The binder covers a broad surface of the YokE-like PH domain-containing protein from Sphingobacterium, running from an aromatic C-terminal helix across exposed loops to a group of charged side chains. Every structure and outcome described here is predicted by computer, and none is measured.

Target sequence: MTAQTPEEFIYKGKRYQSLYAEPLDQYLQKQNFEFQPIASSCWRGYSGLWVISDNKLFLTHFSGAIRIYQTEKNEFSPDRSYEIKNISLNYLFPNQQNVFAKWFSGEIKLVKRIKLSGDNYHDTVYKNLIQLTFEKGIIVNEEIRENKRSFFSKWFYF

The starting design, an 83-residue minibinder with three helices: SLTPEEEAEYIALIKELAIELHALVAESLRKYDSFSKKQRKQFKQTMRDFKAEMNKNGEKMSLQETAQFVMDTIAKLKDTLAQ

Computed backbone of the complex, before any changes:
């Protein structure tokens, strides 16, 4: 599997990446957007930058591409015809700059990328893992531990 | 519990399954623009479910559970491609 572009997190003044977390996905599942895969390294078709401040999760930057289908008004514009529209944070959250992720409950595993070689994320070594548990966008638990699963991260995702 | 030989066999199997999964995802992306709406939804859901399960249980799964989970994901991608 091609290494995916991770979501980015700023926490306590340091920059981290997620192992598998996509916090915006819980919000997007309630929307009617169809994101276009950007590249083999970004199947989800979007990326975000998150800031964790005062135990709250905020989305501060967003970039994505969505499909816009033409209407079925005539036979020469079939359902398969579409355009790609690039969208930003303001498109999803009009007139907001630091969007509180009140929709998000779940875990985010923050890692600090230390090394890359070969196919980038295959040999990435993560020394420490910060596991944050969120309820409605607010941290309710934090566990700092060693990353003990480098074997599977090598093959399936970093 | 697994013997060392059985463990090595599962590790080798998981490596082979990972290679097959990578190939199927790459094929799905090459064909994405020609997918039907149903196929695009199925592909996205399969990948979303894979990430969610790895996030929640990836560190907790046994070698046997990992192999089965990857095989199930492969089967879903093959089904989507065959439509």
């Amino acid at each position: 599997m091609t290494a995916q572009t991770p979501e980015e997190f700023i926490y306590k003044g340091k920059r981290y990446q997620s192992l598998y977390a996509e916090p915006l996905d819980q919000y997007l599942q309630k929307q009617n957007f169809e994101f276009q895969p950007i590249a083999s390294s970004c199947w989800r078709g979007y990326s975000g930058l998150w800031v964790i401040s005062d135990n709250k999760l905020f989305l501060t930057h967003f970039s994505g591409a969505i499909r816009i289908y033409q209407t079925e008004k005539n036979e020469f514009s079939p359902d398969r015809s579409y355009e790609i529209k690039n969208i930003s944070l303001n498109y999803l959250f009009p007139n907001q700059q630091n969007v509180f992720a009140k929709w998000f409950s779940g875990e985010i595993k923050l890692v600090k990328r230390i090394k890359l070689s070969g196919d980038n994320y295959h040999d990435t070594v993560y020394k420490n893992l910060i596991q944050l548990t969120f309820e409605k966008g607010i941290i309710v638990n934090e566990e700092i531990r060693e990353n003990k699963r480098s074997f599977f991260s090598k093959w399936f995702y970093f | 519990s697994l013997t060392p030989e059985e463990e090595a066999e599962y590790i080798a199997l998981i490596k082979e399954l990972a290679i097959e999964l990578h190939a199927l995802v790459a094929e799905s992306l090459r064909k994405y623009d020609s997918f039907s709406k149903k196929q695009r939804k199925q592909f996205k859901q399969t990948m979303r479910d894979f990430k969610a399960e790895m996030n929640k249980n990836g560190e907790k799964m046994s070698l046997q559970e990992t192999a089965q989970f990857v095989m199930d994901t492969i089967a879903k991608l093959k089904d989507t491609l065959a439509q």

Each design is compared with the parent sequence, the best one so far. Edits always refer to the binder, and the residues they contact are the target's.

The first design combines I19K and K44Q. Ile19 in helix 1 has no steady partner, while Lys44 in helix 2 touches target Pro37 and hydrogen-bonds to the Phe35 backbone. Predicted binding is improved, and both edits are kept. Gln44 bonds to the target's Trp43 backbone instead, the likelier source of the gain, since Lys19 makes no lasting contact.

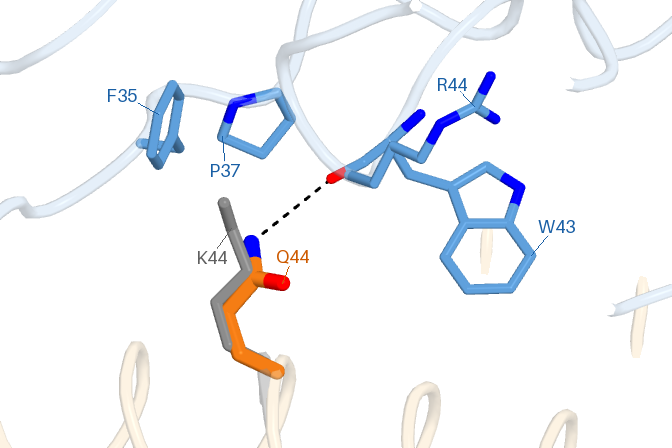
K44Q, with the old side chain gray, the new one orange, and target Phe35, Pro37 and Trp43 blue. Only one of the repeated predictions is pictured each time, with dashes for its possible hydrogen bonds; the text goes by what most predictions agree on, which may be fewer bonds.

R40D, R48H and E59D alter helix 2's salt bridges to target Glu34, Asp25 and the Lys109/Arg145 pair, respectively. The design scores far below the parent sequence and cannot be placed reliably. Asp40 may repel target Glu34, and Asp59 may be too short to reach its partners.

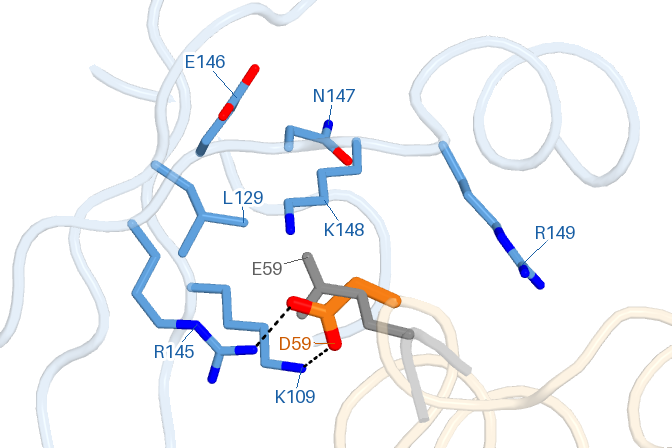
E59D beside target Lys109, Arg145 and Arg149.

Next come D33L, M47L, M54K and M61E. Asp33 pairs with target Arg67, Met47 rests on Trp43 and Phe158, Met54 lies against Tyr20, and the backbone of Met61 bonds to Arg149. The modelled interaction gets much weaker, leaving the pose uncertain. A lost salt bridge and new charge beside aromatic rings are both plausible causes.

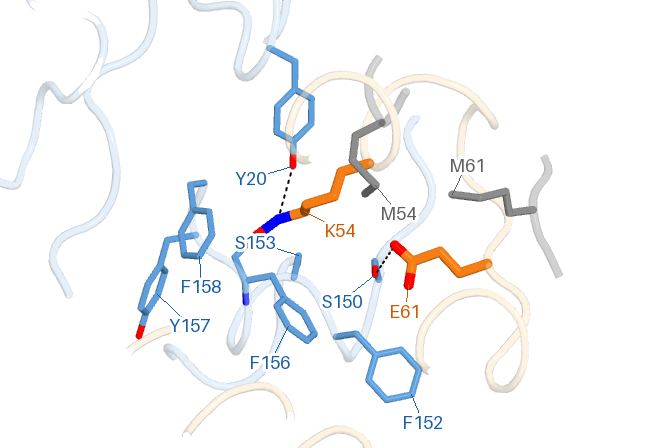
M54K and M61E near target Tyr20, Phe152 and Phe156.

D33P, F50Y and E59K change the acid paired with target Arg67, a ring against Phe156 and Phe158, and the acid paired with Lys109 and Arg145. This design ranks far worse, with no dependable pose. Proline may distort helix 1, and Lys59 would face like charges.

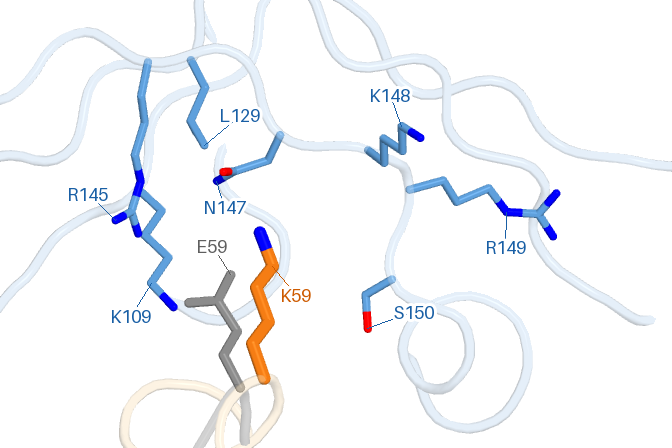
E59K beside target Lys109 and Arg145.

L29F enlarges a helix 1 residue lying on target Pro37 and Trp43, while D72E changes a helix 3 residue with no steady contact. Predicted binding is essentially unchanged, so the parent sequence stays. Phe29 keeps target Pro37 and swaps Trp43 for Ala39 and Ser40, apparently an even trade.

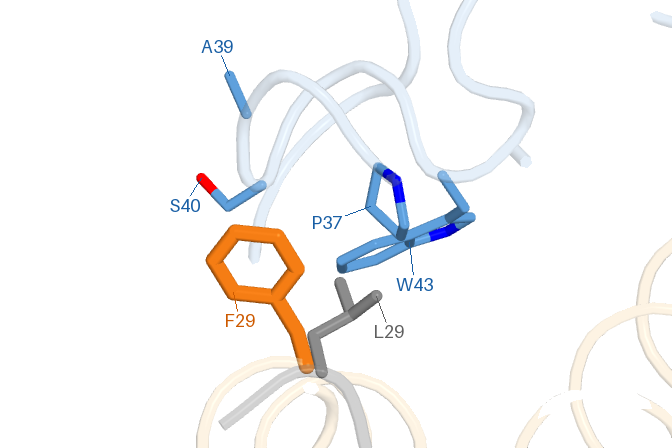
L29F with target Pro37, Ala39, Ser40 and Trp43.

Another design pairs L29F with S28H, where the serine has no regular partner. It ranks about level and is not kept. Phe29 spans target Pro37 through Ser40 plus Trp43, and His28 stays free. Binder Arg48 loses its salt bridge, perhaps offsetting the added contact.

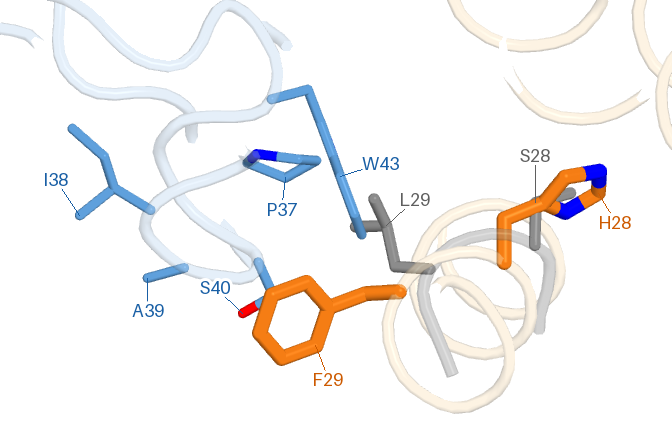
L29F and S28H near target Pro37 through Ser40 and Trp43.

A18W replaces an alanine tucked against target Trp155 and Phe156, and R40K replaces the arginine bonded to Glu34 and Tyr69. By the model, the result is far less likely to bind. No reliable pose emerges, but tryptophan may not fit, and lysine may not reproduce arginine's hydrogen bonds.

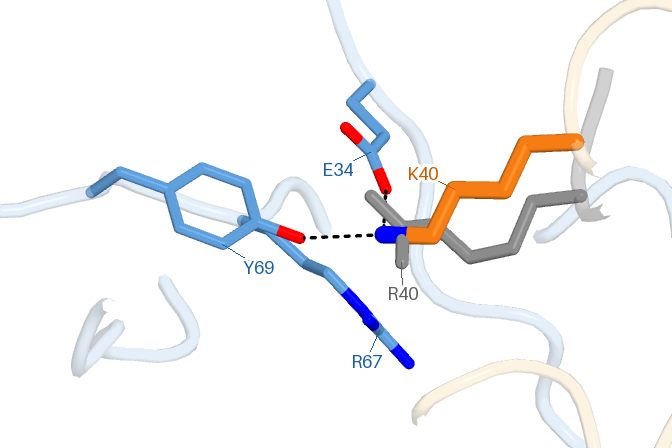
R40K with target Glu34, Arg67 and Tyr69.

Among the residues changed by A26K, S28H and T66L, only Thr66 in helix 3 has a steady contact, with target Phe152. The design scores above the parent sequence, and all three edits carry forward. Lys26 grazes target Ser40, His28 remains free, and Leu66 sits on Phe152. Leucine probably suits that ring better than polar threonine, though its effect is not isolated.

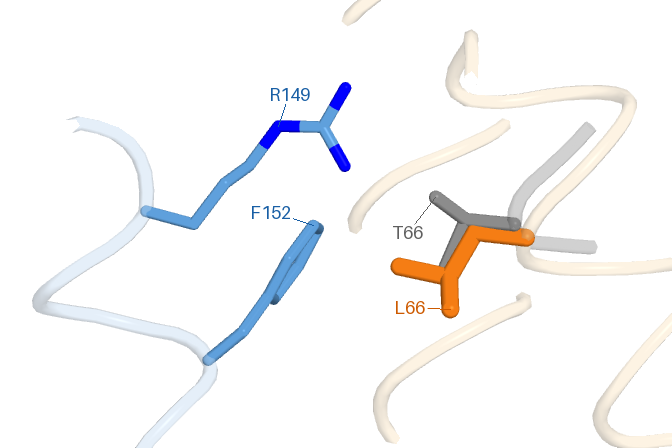
T66L beside target Arg149 and Phe152.

R48V and M54E edit helix 2, where Arg48 lies against target Asp25 and Gln29, and Met54 against Tyr20 and Phe156. Predicted binding is greatly reduced. Val48 hardly reaches target Asp25 and Trp43, while Glu54 meets Tyr20 and Phe152. Lost reach and a charge among aromatic rings may both be costly.

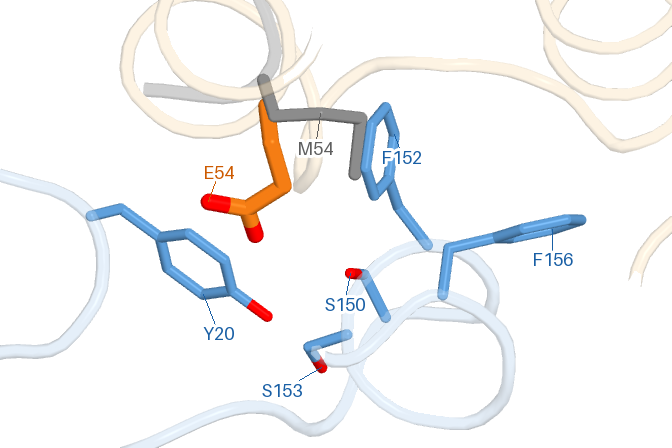
M54E among target Tyr20, Phe152 and Phe156.

K26N and L66F revisit the light contact with target Ser40 and the packing on Phe152. The modelled interaction holds about steady, and neither edit is adopted. Asn26 hydrogen-bonds to target Ser40 and Phe66 adds Phe156, but binder Met54 loses that same ring, so the changes may cancel.

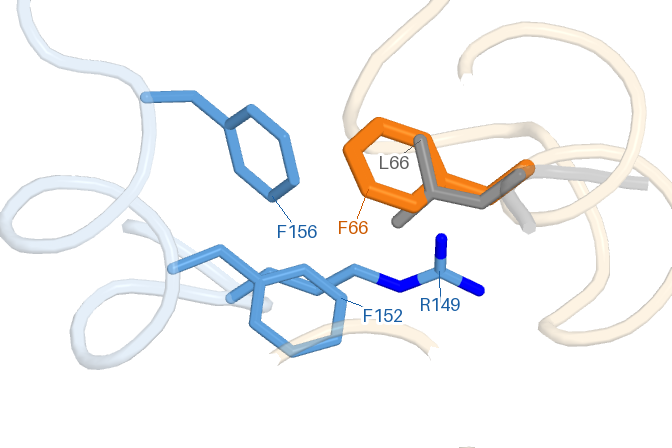
L66F with target Phe152 and Phe156.

A18V, G58Y and E59W enlarge the alanine on target Trp155 and Phe156, the glycine whose backbone bonds to Arg149, and the acid bridging Lys109 and Arg145. The design ranks worse. Val18 keeps its partners, Tyr58 reaches target Phe152 and Phe156, and Trp59 spreads over Leu19, Lys109 and Leu129. The extra packing seems not to repay the lost salt bridges.

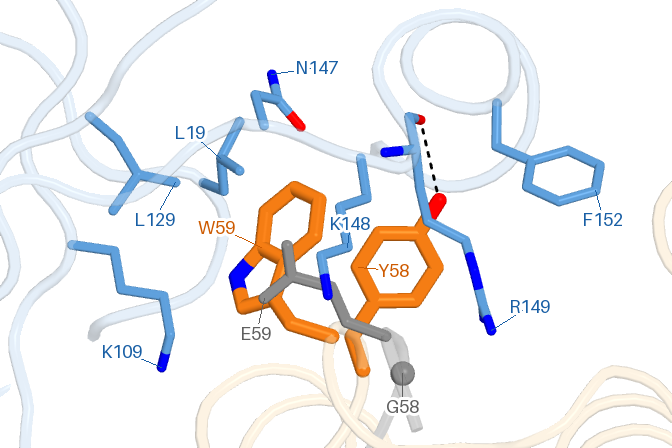
E59W and G58Y near target Lys109, Arg149 and Phe152.

F35I, R48D, E59R and L63N come together. Phe35 skims target Pro78 and Asp79, Arg48 meets Asp25, Glu59 pairs with Lys109 and Arg145, and Leu63 covers Phe152. Predicted binding is sharply reduced, with no trustworthy placement. Both charge reversals probably create repulsion.

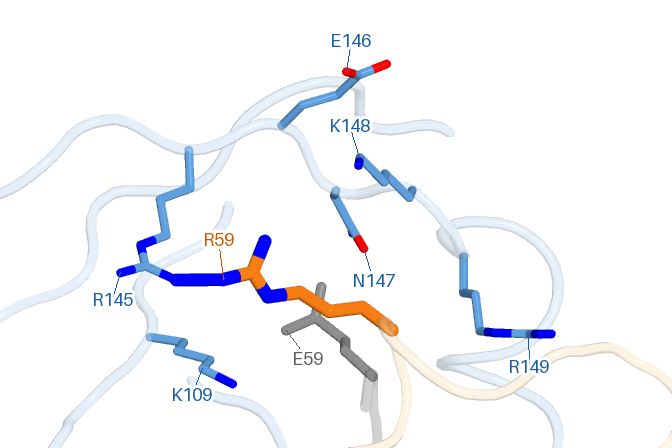
E59R beside target Lys109, Arg145 and Arg149.

Q44W, N55R and S62E replace a glutamine on target Trp43, an asparagine touching Tyr20 and bonded to the Glu107 backbone, and a loop serine grazing Arg149. The design scores below the parent sequence. Trp44 lies against target Trp43 and Arg44, Glu62 stays peripheral, and Arg55 bonds to the backbone of Tyr20 instead of Glu107. The shorter amides may fit these sites better.

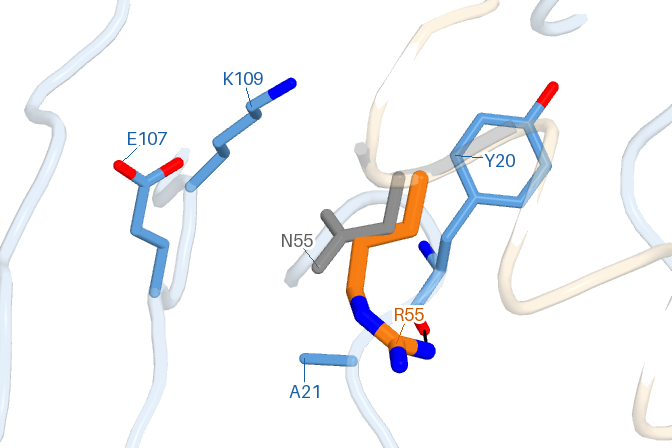
N55R with target Tyr20, Glu107 and Lys109.

The next design carries A8K, L29F, F35L and K51L. Ala8 has no steady partner, Leu29 lies on the target's Pro37 loop, Phe35 skims Pro78, and Lys51 pairs with Glu22 amid Tyr20, Trp43 and Phe158. The modelled interaction gets stronger, making this the parent sequence. Lys8 and Leu35 make no steady contact, Phe29 adds target Ile38, and Leu51 rests on Tyr20 and Phe158. Since L29F brought no gain earlier, a nonpolar residue among those rings is a plausible but unproven explanation.

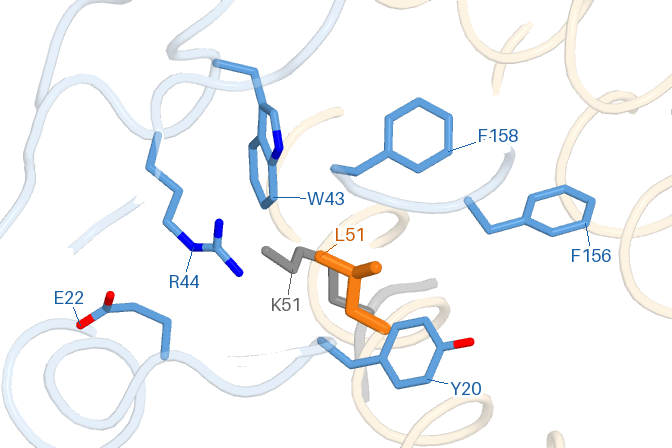
K51L among target Tyr20, Glu22, Trp43 and Phe158.

I11T, F29M, G58Q and L63G affect Ile11 and Leu63 on the target's aromatic helix, Phe29 on its Pro37 loop, and Gly58 beside its Arg149. This design ranks far worse. Met29 trades target Ile38 for Trp43, and Gln58 bonds to Ser153. Thr11 and Gly63 only brush target Phe152, which suggests that lost hydrophobic cover matters.

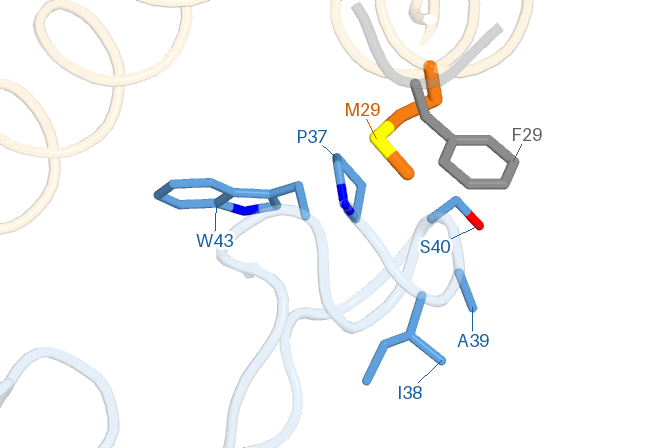
F29M with target Pro37, Ile38 and Trp43.

L21M, Y32W and L51R change a leucine on target Phe156 and Phe158, a tyrosine bonded to Glu34 and the Phe35 backbone, and the leucine on Tyr20 and Phe158. By the model, binding becomes less likely. Met21 loses target Phe156, and Trp32 bonds to Gln36 instead. Arg51 pairs with target Glu22 but sits near Arg44, whose like charge may offset that benefit.

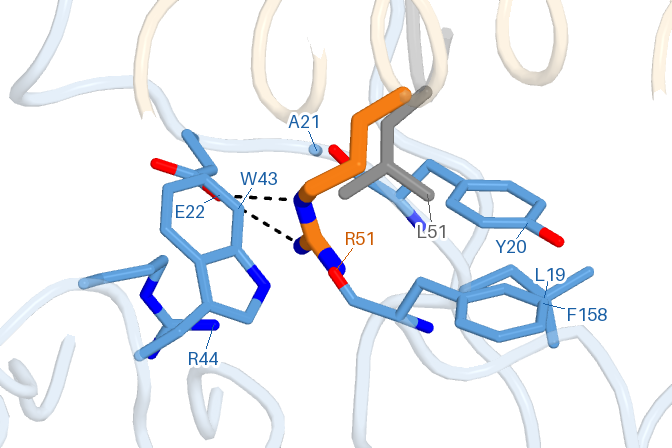
L51R near target Tyr20, Glu22 and Arg44.

F29L, Q44K and L51K restore starting residues at sites touching the target's Pro37 loop, its Phe35 and Trp43 backbones, and its Tyr20 and Phe158 rings. Predicted binding is reduced. Leu29 exchanges target Ile38 for Trp43, Lys44 only grazes Phe35, and Lys51 regains Glu22 close to Arg44. The lost glutamine hydrogen bonds and the returning repulsion may both contribute.

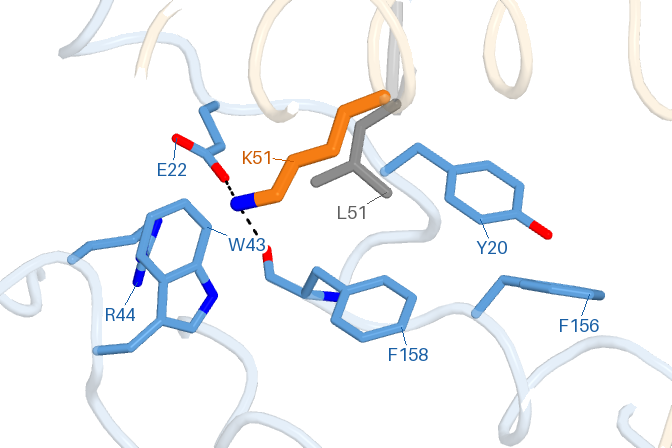
L51K near target Glu22, Arg44 and Phe158.

K19R, M47Q, N55Y and S62R alter contacts with target Met1, the Trp43/Phe158 pair, the Glu107 backbone and, faintly, Arg149. The design scores far below the parent sequence and has no well-defined pose. Glutamine may be too polar for the rings, and tyrosine too bulky for the asparagine's site.

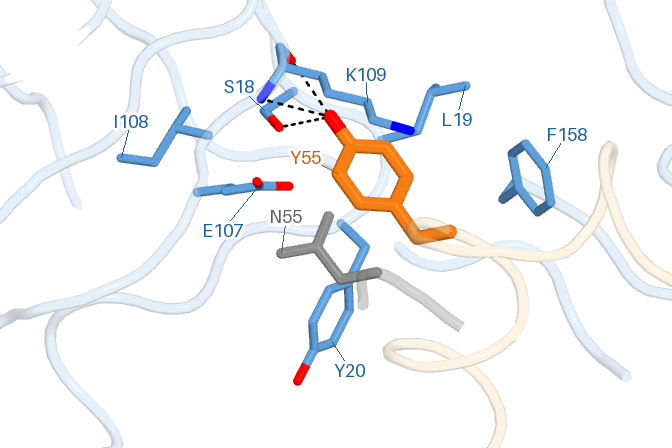
N55Y with target Tyr20, Glu107 and Lys109.

The best design overall carries A8K, I19K, A26K, S28H, L29F, F35L, K44Q, K51L and T66L. It ranks far better than the start, and its interface is predicted with confidence.

Final sequence: SLTPEEEKEYIALIKELAKELHALVKEHFRKYDSLSKKQRKQFQQTMRDFLAEMNKNGEKMSLQELAQFVMDTIAKLKDTLAQ

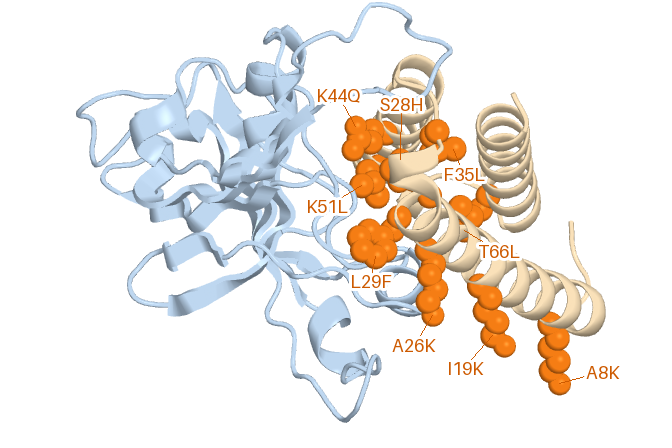
The final complex, with the target pale blue, the binder pale orange, and side chains that differ from the start as orange spheres.

The predictions favor hydrophobic cover for the target's aromatic C-terminus, supplied by binder Ile11, Ile14, Leu21, Phe50, Leu63 and Leu66 around a small Ala18. Nonpolar Met47, Leu51 and Met54 extend that cover to target Trp43 and Tyr20, and either leucine or phenylalanine at binder position 29 suits the target's Pro37 loop. Around this core, the model prefers hydrogen bonds to the target backbone from Tyr32, Gln44 and Asn55. It also prefers matched charges: binder Asp33 with target Arg67, Arg40 with Glu34, and Glu59 with Lys109 and Arg145.

Because the edits come in groups, these individual roles are inferred. Still, every design that replaces binder Glu59 or Arg48 ranks worse. The predictions also argue against charges at binder positions 51 and 54, bulk at 18 and 55, and small or polar residues at 11 and 63.